# Tuning an antibody against ribosomal protein bL27

The target is bL27, a protein of the large ribosomal subunit, here from the Patescibacteria group. Its site combines short strands and loops, with aromatic side chains, lysines and exposed backbone on offer.

Target sequence: MAHKKAGGSTTLGRESESKRLGVKLQDGQYAKVGAILIRQRGTKYHPGLNVKKGKDDTLFSTIAGFVKFTTKKLLKFNGQLKDSKIVNVLPTAPIKK

Starting antibody Fv: VH: QVHLQQSGAELMKPGASVKISCKATGYTFTGYAMEWVKQRPGHGLEWLGEIAPYDGTTHYNEKFKGKATFTTDTSSNTAYMQLSSLTSEDSAVYYCSRTSGYLQMDYWGQGTSVTVSS VL: DIVMTQATPSIPVTPGESVSISCRSNKSLDHEFYPAALYWFLQRPGQSPRLLIFRVSNRYSGVPDRFSGSGSGTAFTLRISRVEAADVGIYFCLQASADTNTFGAGTKLELK

Numbering runs sequentially along each chain. Antibody residues are labelled heavy or light, and all others belong to the target. Every structure here is predicted, and the binding outcomes are computed from those structures, not measured.

At the start, the heavy chain gathers around Tyr30, Lys32, Phe66 and the loop from Pro91 to Pro94, while the light chain meets Lys32 to Gly34 and Phe60. Each trial is compared with the parent sequence, the best design so far.

## 1. Heavy D55S and light N101Y

This pair is predicted to bind far worse. In the parent, heavy Asp55 only grazes Gly28 to Tyr30, and light Asn101 hydrogen-bonds to Lys32. A bulky tyrosine may crowd that lysine, but the variant has no reliable pose and neither mutation can be singled out.

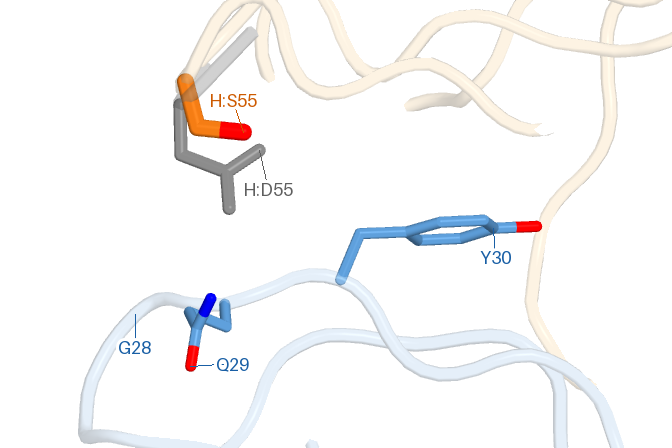
Heavy D55S overlaid on the parent pose near Gly28, Gln29 and Tyr30, with the old side chain gray, the new one orange and target residues blue. Throughout, dashed lines are the polar contacts of just the one model drawn; the text follows the consensus of the predictions, so the two can differ.

## 2. Heavy Y102D

Predicted affinity falls sharply. Heavy Tyr102, in CDR-H3, rests against Ile63. A short, charged aspartate is probably a poor partner for that hydrophobic side chain, and the model finds no convincing complex.

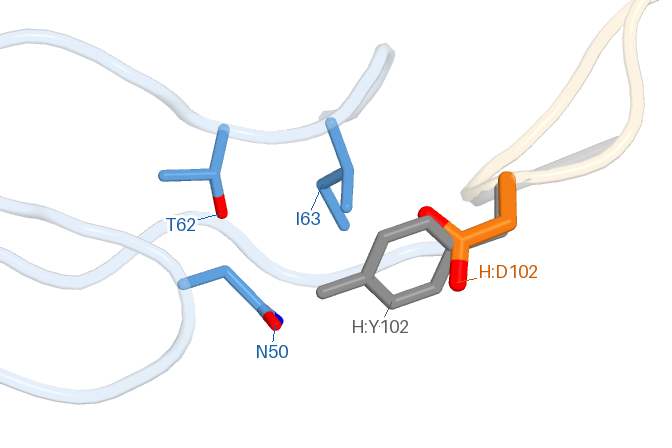
Heavy Y102D with Asn50, Thr62 and Ile63.

## 3. Heavy G31R, heavy T57W and light N101S

The trio comes out far behind in the prediction. The parent has heavy Gly31 bonded backbone to backbone with Ala93, heavy Thr57 against Tyr30, and light Asn101 bonded to Lys32. With the new pose uncertain, contacts cannot explain the loss.

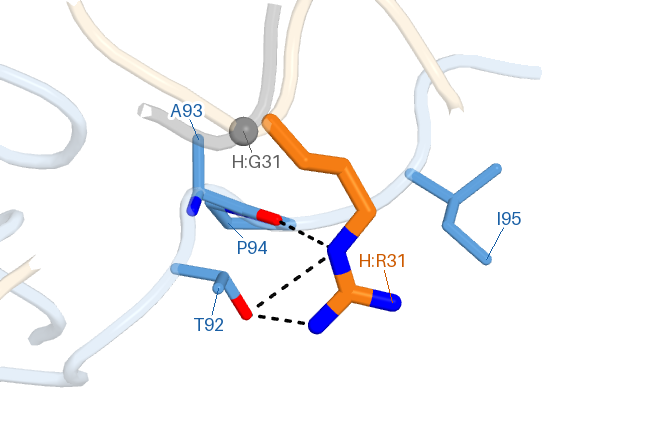
Heavy G31R beside Thr92 to Ile95.

## 4. Heavy H59S

By the model, this variant is much less likely to bind. Heavy His59, in CDR-H2, lies against Tyr30 and Lys32. Serine is probably too small to cover them, and no dependable pose emerges.

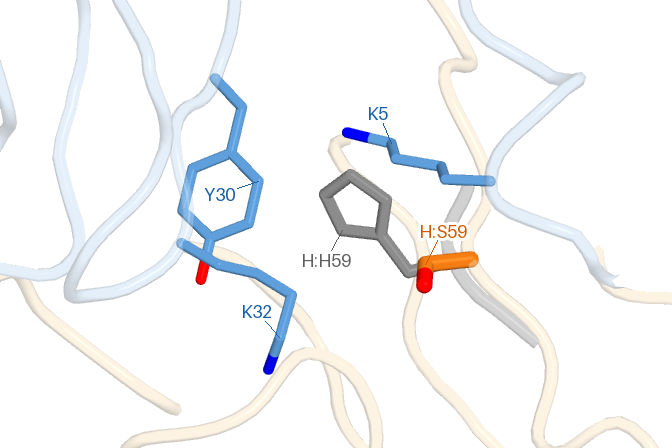
Heavy H59S overlaid on the parent pose near Tyr30 and Lys32.

## 5. Heavy G31Y, heavy E50W and light E32Y

These mutations are far inferior by the score, and the pose is unresolved. Light Glu32 has no steady contact to lose, and heavy Gly31 binds through its backbone. Heavy Glu50, however, hydrogen-bonds to Tyr30 and forms a salt bridge with Lys32. Losing that charge is a plausible cause, though it is not tested alone.

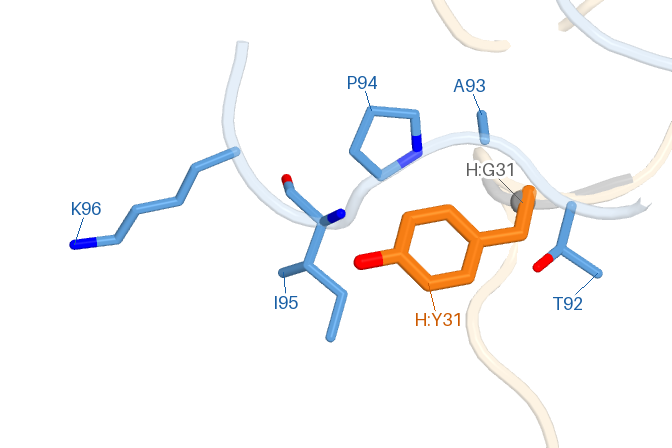
Heavy G31Y overlaid on the parent pose beside Thr92 to Lys96.

## 6. Heavy G31R and light A98V

This pair comes out ahead in the prediction and becomes the parent sequence. Heavy Arg31 keeps the backbone bond to Ala93, adds hydrogen bonds to Thr92 and the Ala93 backbone, and lies along Thr92 and Ile95. Arginine suits such a loop, with a long stem for packing and a polar tip.

Light Val98 keeps its backbone bond to Val33 and adds packing on Gly34. Heavy Ser100 loses a bond to Pro91, and either mutation or both could account for the net gain.

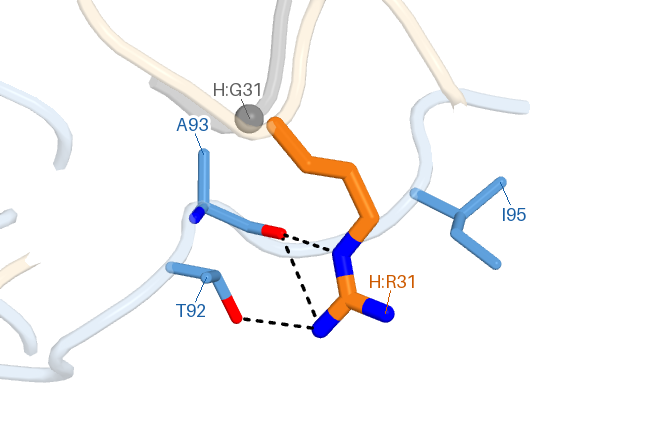
Heavy G31R with Thr92, Ala93 and Ile95.

## 7. Heavy D55S

Predicted affinity rises, and the mutation is kept. In this parent, heavy Asp55 touches Gly28 and Gln29 and bonds to the Tyr30 backbone. Serine bonds to the Gly28 backbone instead, while heavy Thr57 takes over at Tyr30. A small neutral hydroxyl seems to fit this strand better. That casts suspicion on light N101Y in trial 1, although the parent differed.

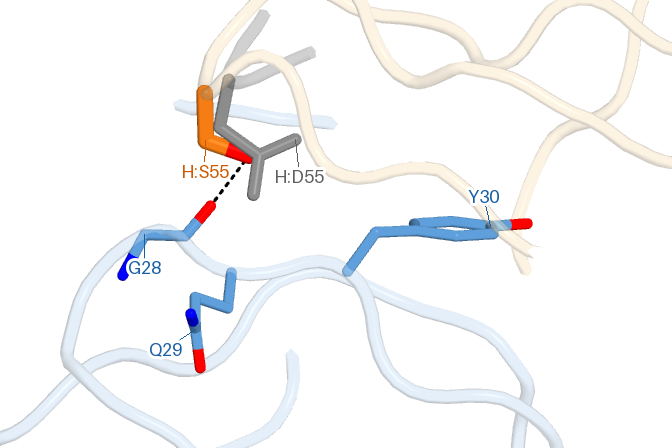
Heavy D55S with Gly28, Gln29 and Tyr30.

## 8. Heavy T57W, light Y39D and light V98A

The combination is predicted to bind much worse. Heavy Trp57 packs on Gln29 and Tyr30 but lacks the threonine's hydrogen bond. Light position 39 makes no steady contact before or after. Light Ala98 gives up valine's backbone bond to Val33 and its packing on Gly34 and Ala35, barely reaching Lys32. That loosened light-chain grip may be the cost.

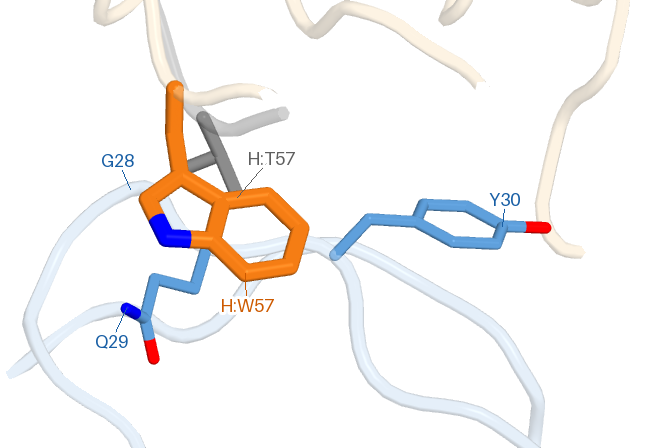
Heavy T57W near Gly28 to Tyr30, with the old binder overlaid on the new pose.

## 9. Heavy T57W, light Y39D and light N101S

This set is superior by the score, and all three mutations carry forward. Heavy Trp57 leaves Tyr30 to pack on Gln26 and Gln29 and bond to the Asp27 backbone. Light Ser101 preserves the bond to Lys32, and light Asp39 has no steady target contact. Nearby, heavy Ala33 gains Phe66 and heavy Trp47 gains Lys32.

The contrast with trial 8 points to light Val98, light Ser101 or both. Context matters too: heavy G31R, heavy T57W and light N101S, all now in the parent, fared badly together in trial 3.

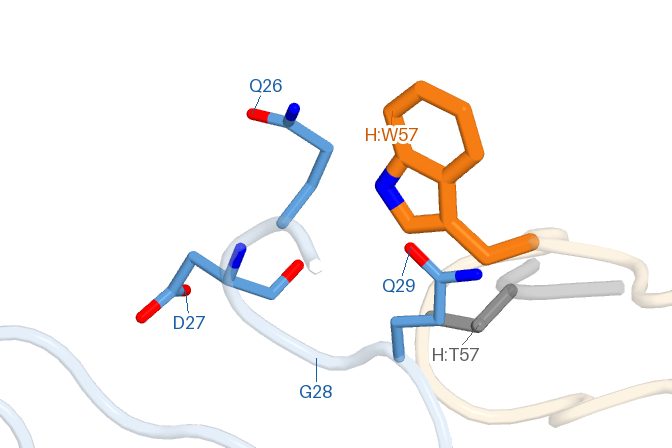
Heavy T57W near Gln26 to Gln29, with the old binder overlaid on the new pose.

## 10. Heavy W57T

The reversion is predicted to bind worse. Threonine returns to Tyr30, abandoning Gln26, Asp27 and Gln29, and the heavy Ala33 and heavy Trp47 contacts just gained disappear. This isolates a benefit of tryptophan in this parent, probably from its longer reach and hydrogen-bonding ring.

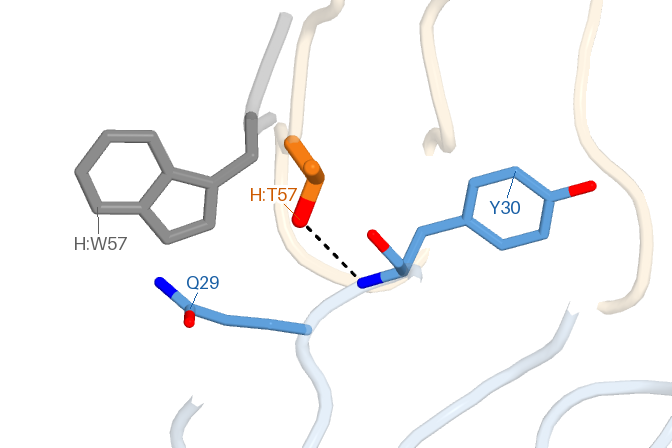
Heavy W57T near Gln29 and Tyr30, with the old binder overlaid on the new pose.

## 11. Heavy R31L and heavy A33L

Predicted affinity drops steeply, leaving no trustworthy pose. Leucine cannot make heavy Arg31's side-chain hydrogen bonds, and it may overfill the space where heavy Ala33 meets Tyr30 and Phe66. Either could be responsible.

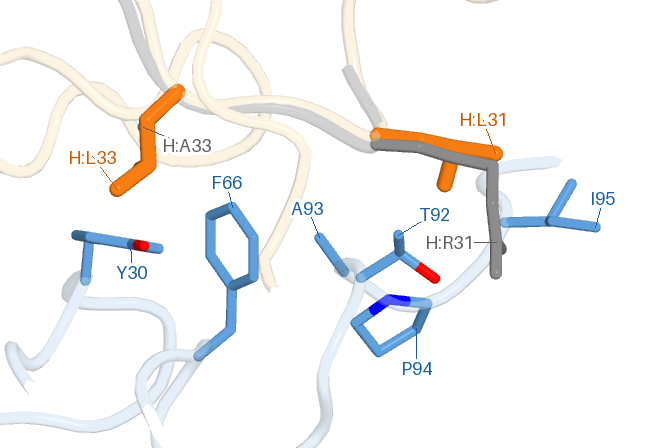
Heavy R31L and A33L overlaid on the parent pose near Tyr30, Phe66 and Thr92 to Ile95.

## 12. Heavy A33E

This variant lands far behind in the prediction, also without a settled pose. Glutamate would push bulk and charge against Tyr30 and Phe66. Along with the leucine result, this suggests a snug spot suited to a small nonpolar residue.

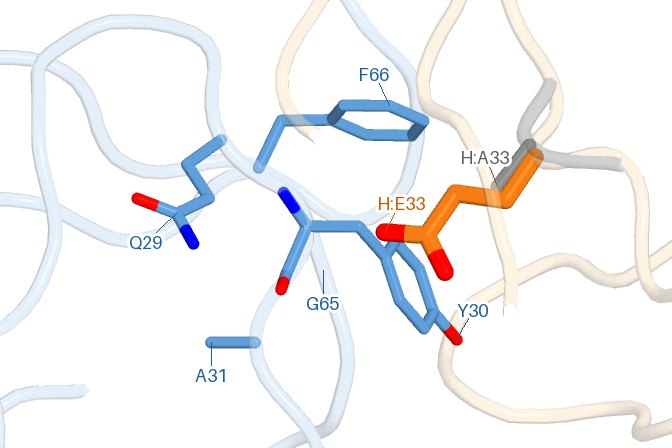
Heavy A33E overlaid on the parent pose near Tyr30 and Phe66.

## 13. Light S101N

Restoring asparagine makes binding less likely, by the model. Both residues hydrogen-bond to Lys32, but with asparagine, light Val98 loses its backbone bond to Val33. The smaller serine may let CDR-L3 settle closer to the target.

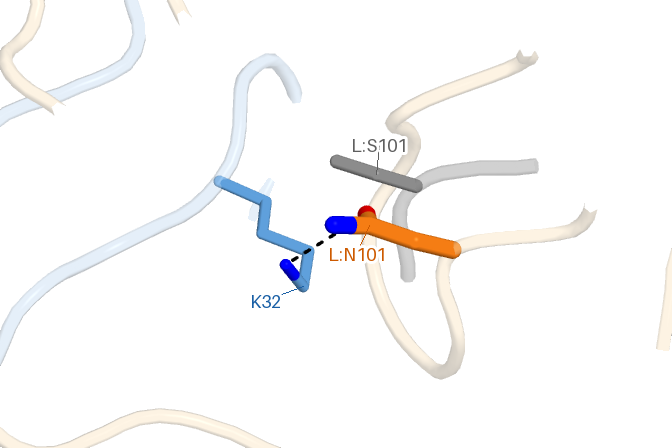
Light S101N with Lys32.

## 14. Light S97F

Predicted affinity is about level, so the parent stays. Light Ser97 merely brushes Lys32 and Val33, whereas phenylalanine packs on Val33. The position appears to have room for a ring, but the added contact brings no clear benefit.

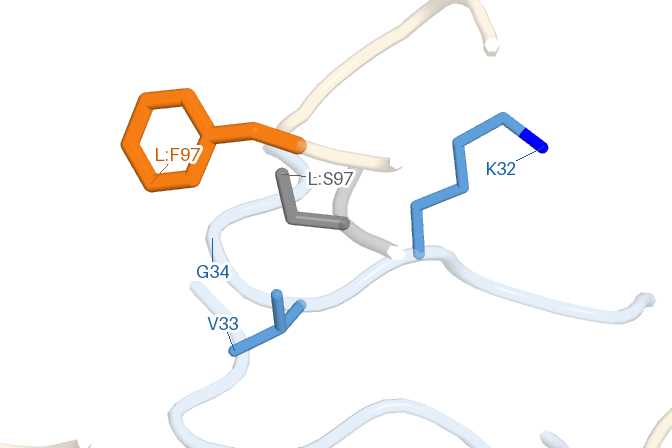
Light S97F with Lys32, Val33 and Gly34.

## 15. Heavy Y32W, heavy Y54F and light S101D

The trio is far inferior by the score. Heavy position 32 remains marginal near Phe66. Heavy Phe54 keeps tyrosine's packing on Ala93, Pro94 and Lys96, but loses Gly28 and the hydrogen bond to Lys96. Light Asp101 forms a salt bridge with Lys32, yet the pose shifts and light Val98 lets go of Val33 and Gly34. The new charge pair does not rescue the combination.

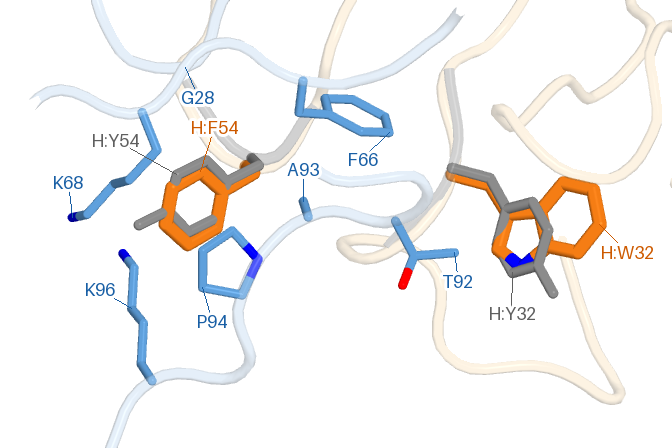
Heavy Y54F and Y32W near Gly28, Phe66, Ala93, Pro94 and Lys96.

## 16. Heavy A52G, heavy Y54R and heavy Y102V

By the model, binding becomes much less likely, and no firm pose is found. In the parent, heavy Ala52 touches Phe66, heavy Tyr54 spans Gly28 and the loop around Pro94, and heavy Tyr102 now rests on Pro91 and Thr92. Aromatic rings pack well on proline, so removing both may hurt, but the effects cannot be separated.

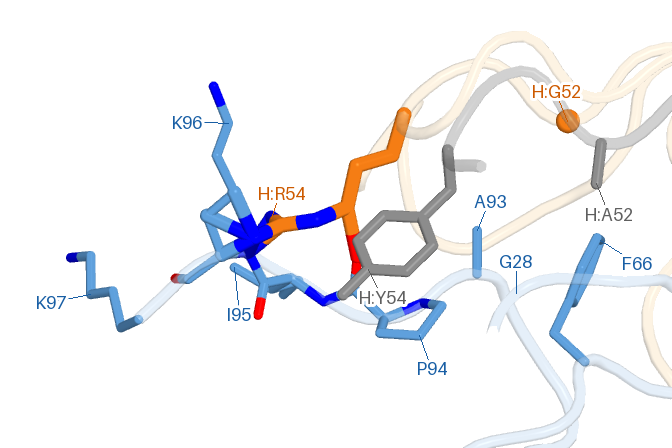
Heavy Y54R and A52G near Gly28, Phe66 and Ala93 to Lys97.

## 17. Heavy G101V

Predicted affinity falls a long way, with no credible complex. Heavy Gly101 bonds backbone to backbone with Pro91. A branched side chain probably blocks that close approach or strains CDR-H3.

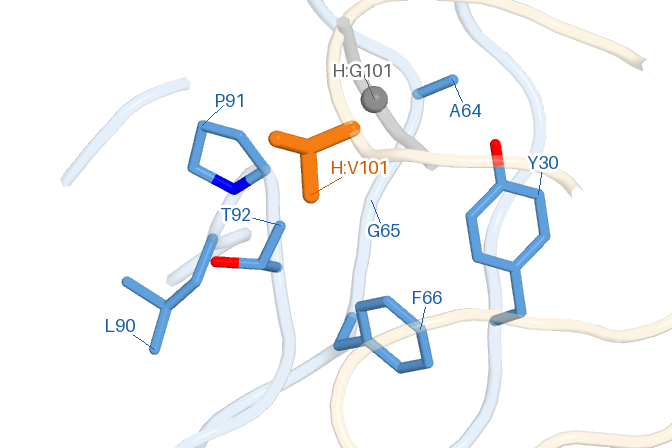
Heavy G101V overlaid on the parent pose near Ala64 to Phe66 and Leu90 to Thr92.

## What the target wants

The best design comes from trial 9 and is predicted to bind far better than the start, with a confidently modelled interface. It carries heavy G31R, D55S and T57W, plus light Y39D, A98V and N101S. Light Y39D is never tested alone, so its contribution is unknown.

Final sequence: VH: QVHLQQSGAELMKPGASVKISCKATGYTFTRYAMEWVKQRPGHGLEWLGEIAPYSGWTHYNEKFKGKATFTTDTSSNTAYMQLSSLTSEDSAVYYCSRTSGYLQMDYWGQGTSVTVSS VL: DIVMTQATPSIPVTPGESVSISCRSNKSLDHEFYPAALDWFLQRPGQSPRLLIFRVSNRYSGVPDRFSGSGSGTAFTLRISRVEAADVGIYFCLQASVDTSTFGAGTKLELK

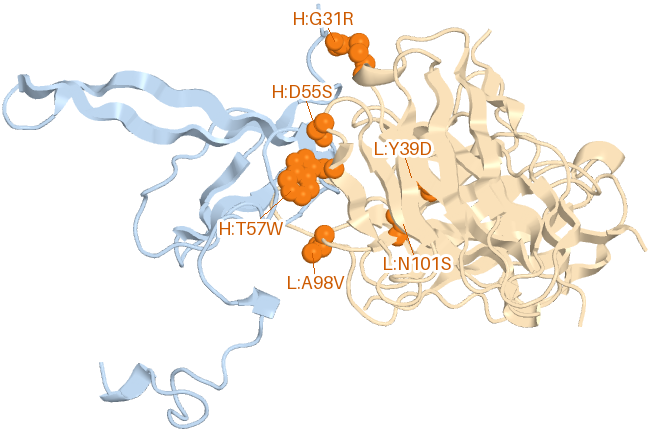
The final complex, with the target pale blue, the binder pale orange and side chains that differ from the start as orange spheres.

Around Tyr30 and Phe66, the predictions favor a small nonpolar residue at heavy 33, with heavy Ala52 and His59 retained. The stretch from Gln26 to Gln29 suits a small hydroxyl at heavy 55 and tryptophan's broad ring at heavy 57. Along Pro91 to Lys96, the favored design has arginine at heavy 31, tyrosines at heavy 54 and 102, and glycine at heavy 101.

Lys32 pairs with the acidic heavy Glu50 and a small polar serine at light 101. Light Val98 holds Val33 and Gly34, while light Phe33 and Tyr34 cover Phe60.

The predictions argue against bulk or charge at heavy 33, branching at heavy 101, aspartate at heavy 102 and serine at heavy 59. They also favor rechecking mutations in each new parent, since the same change can fare differently in different company.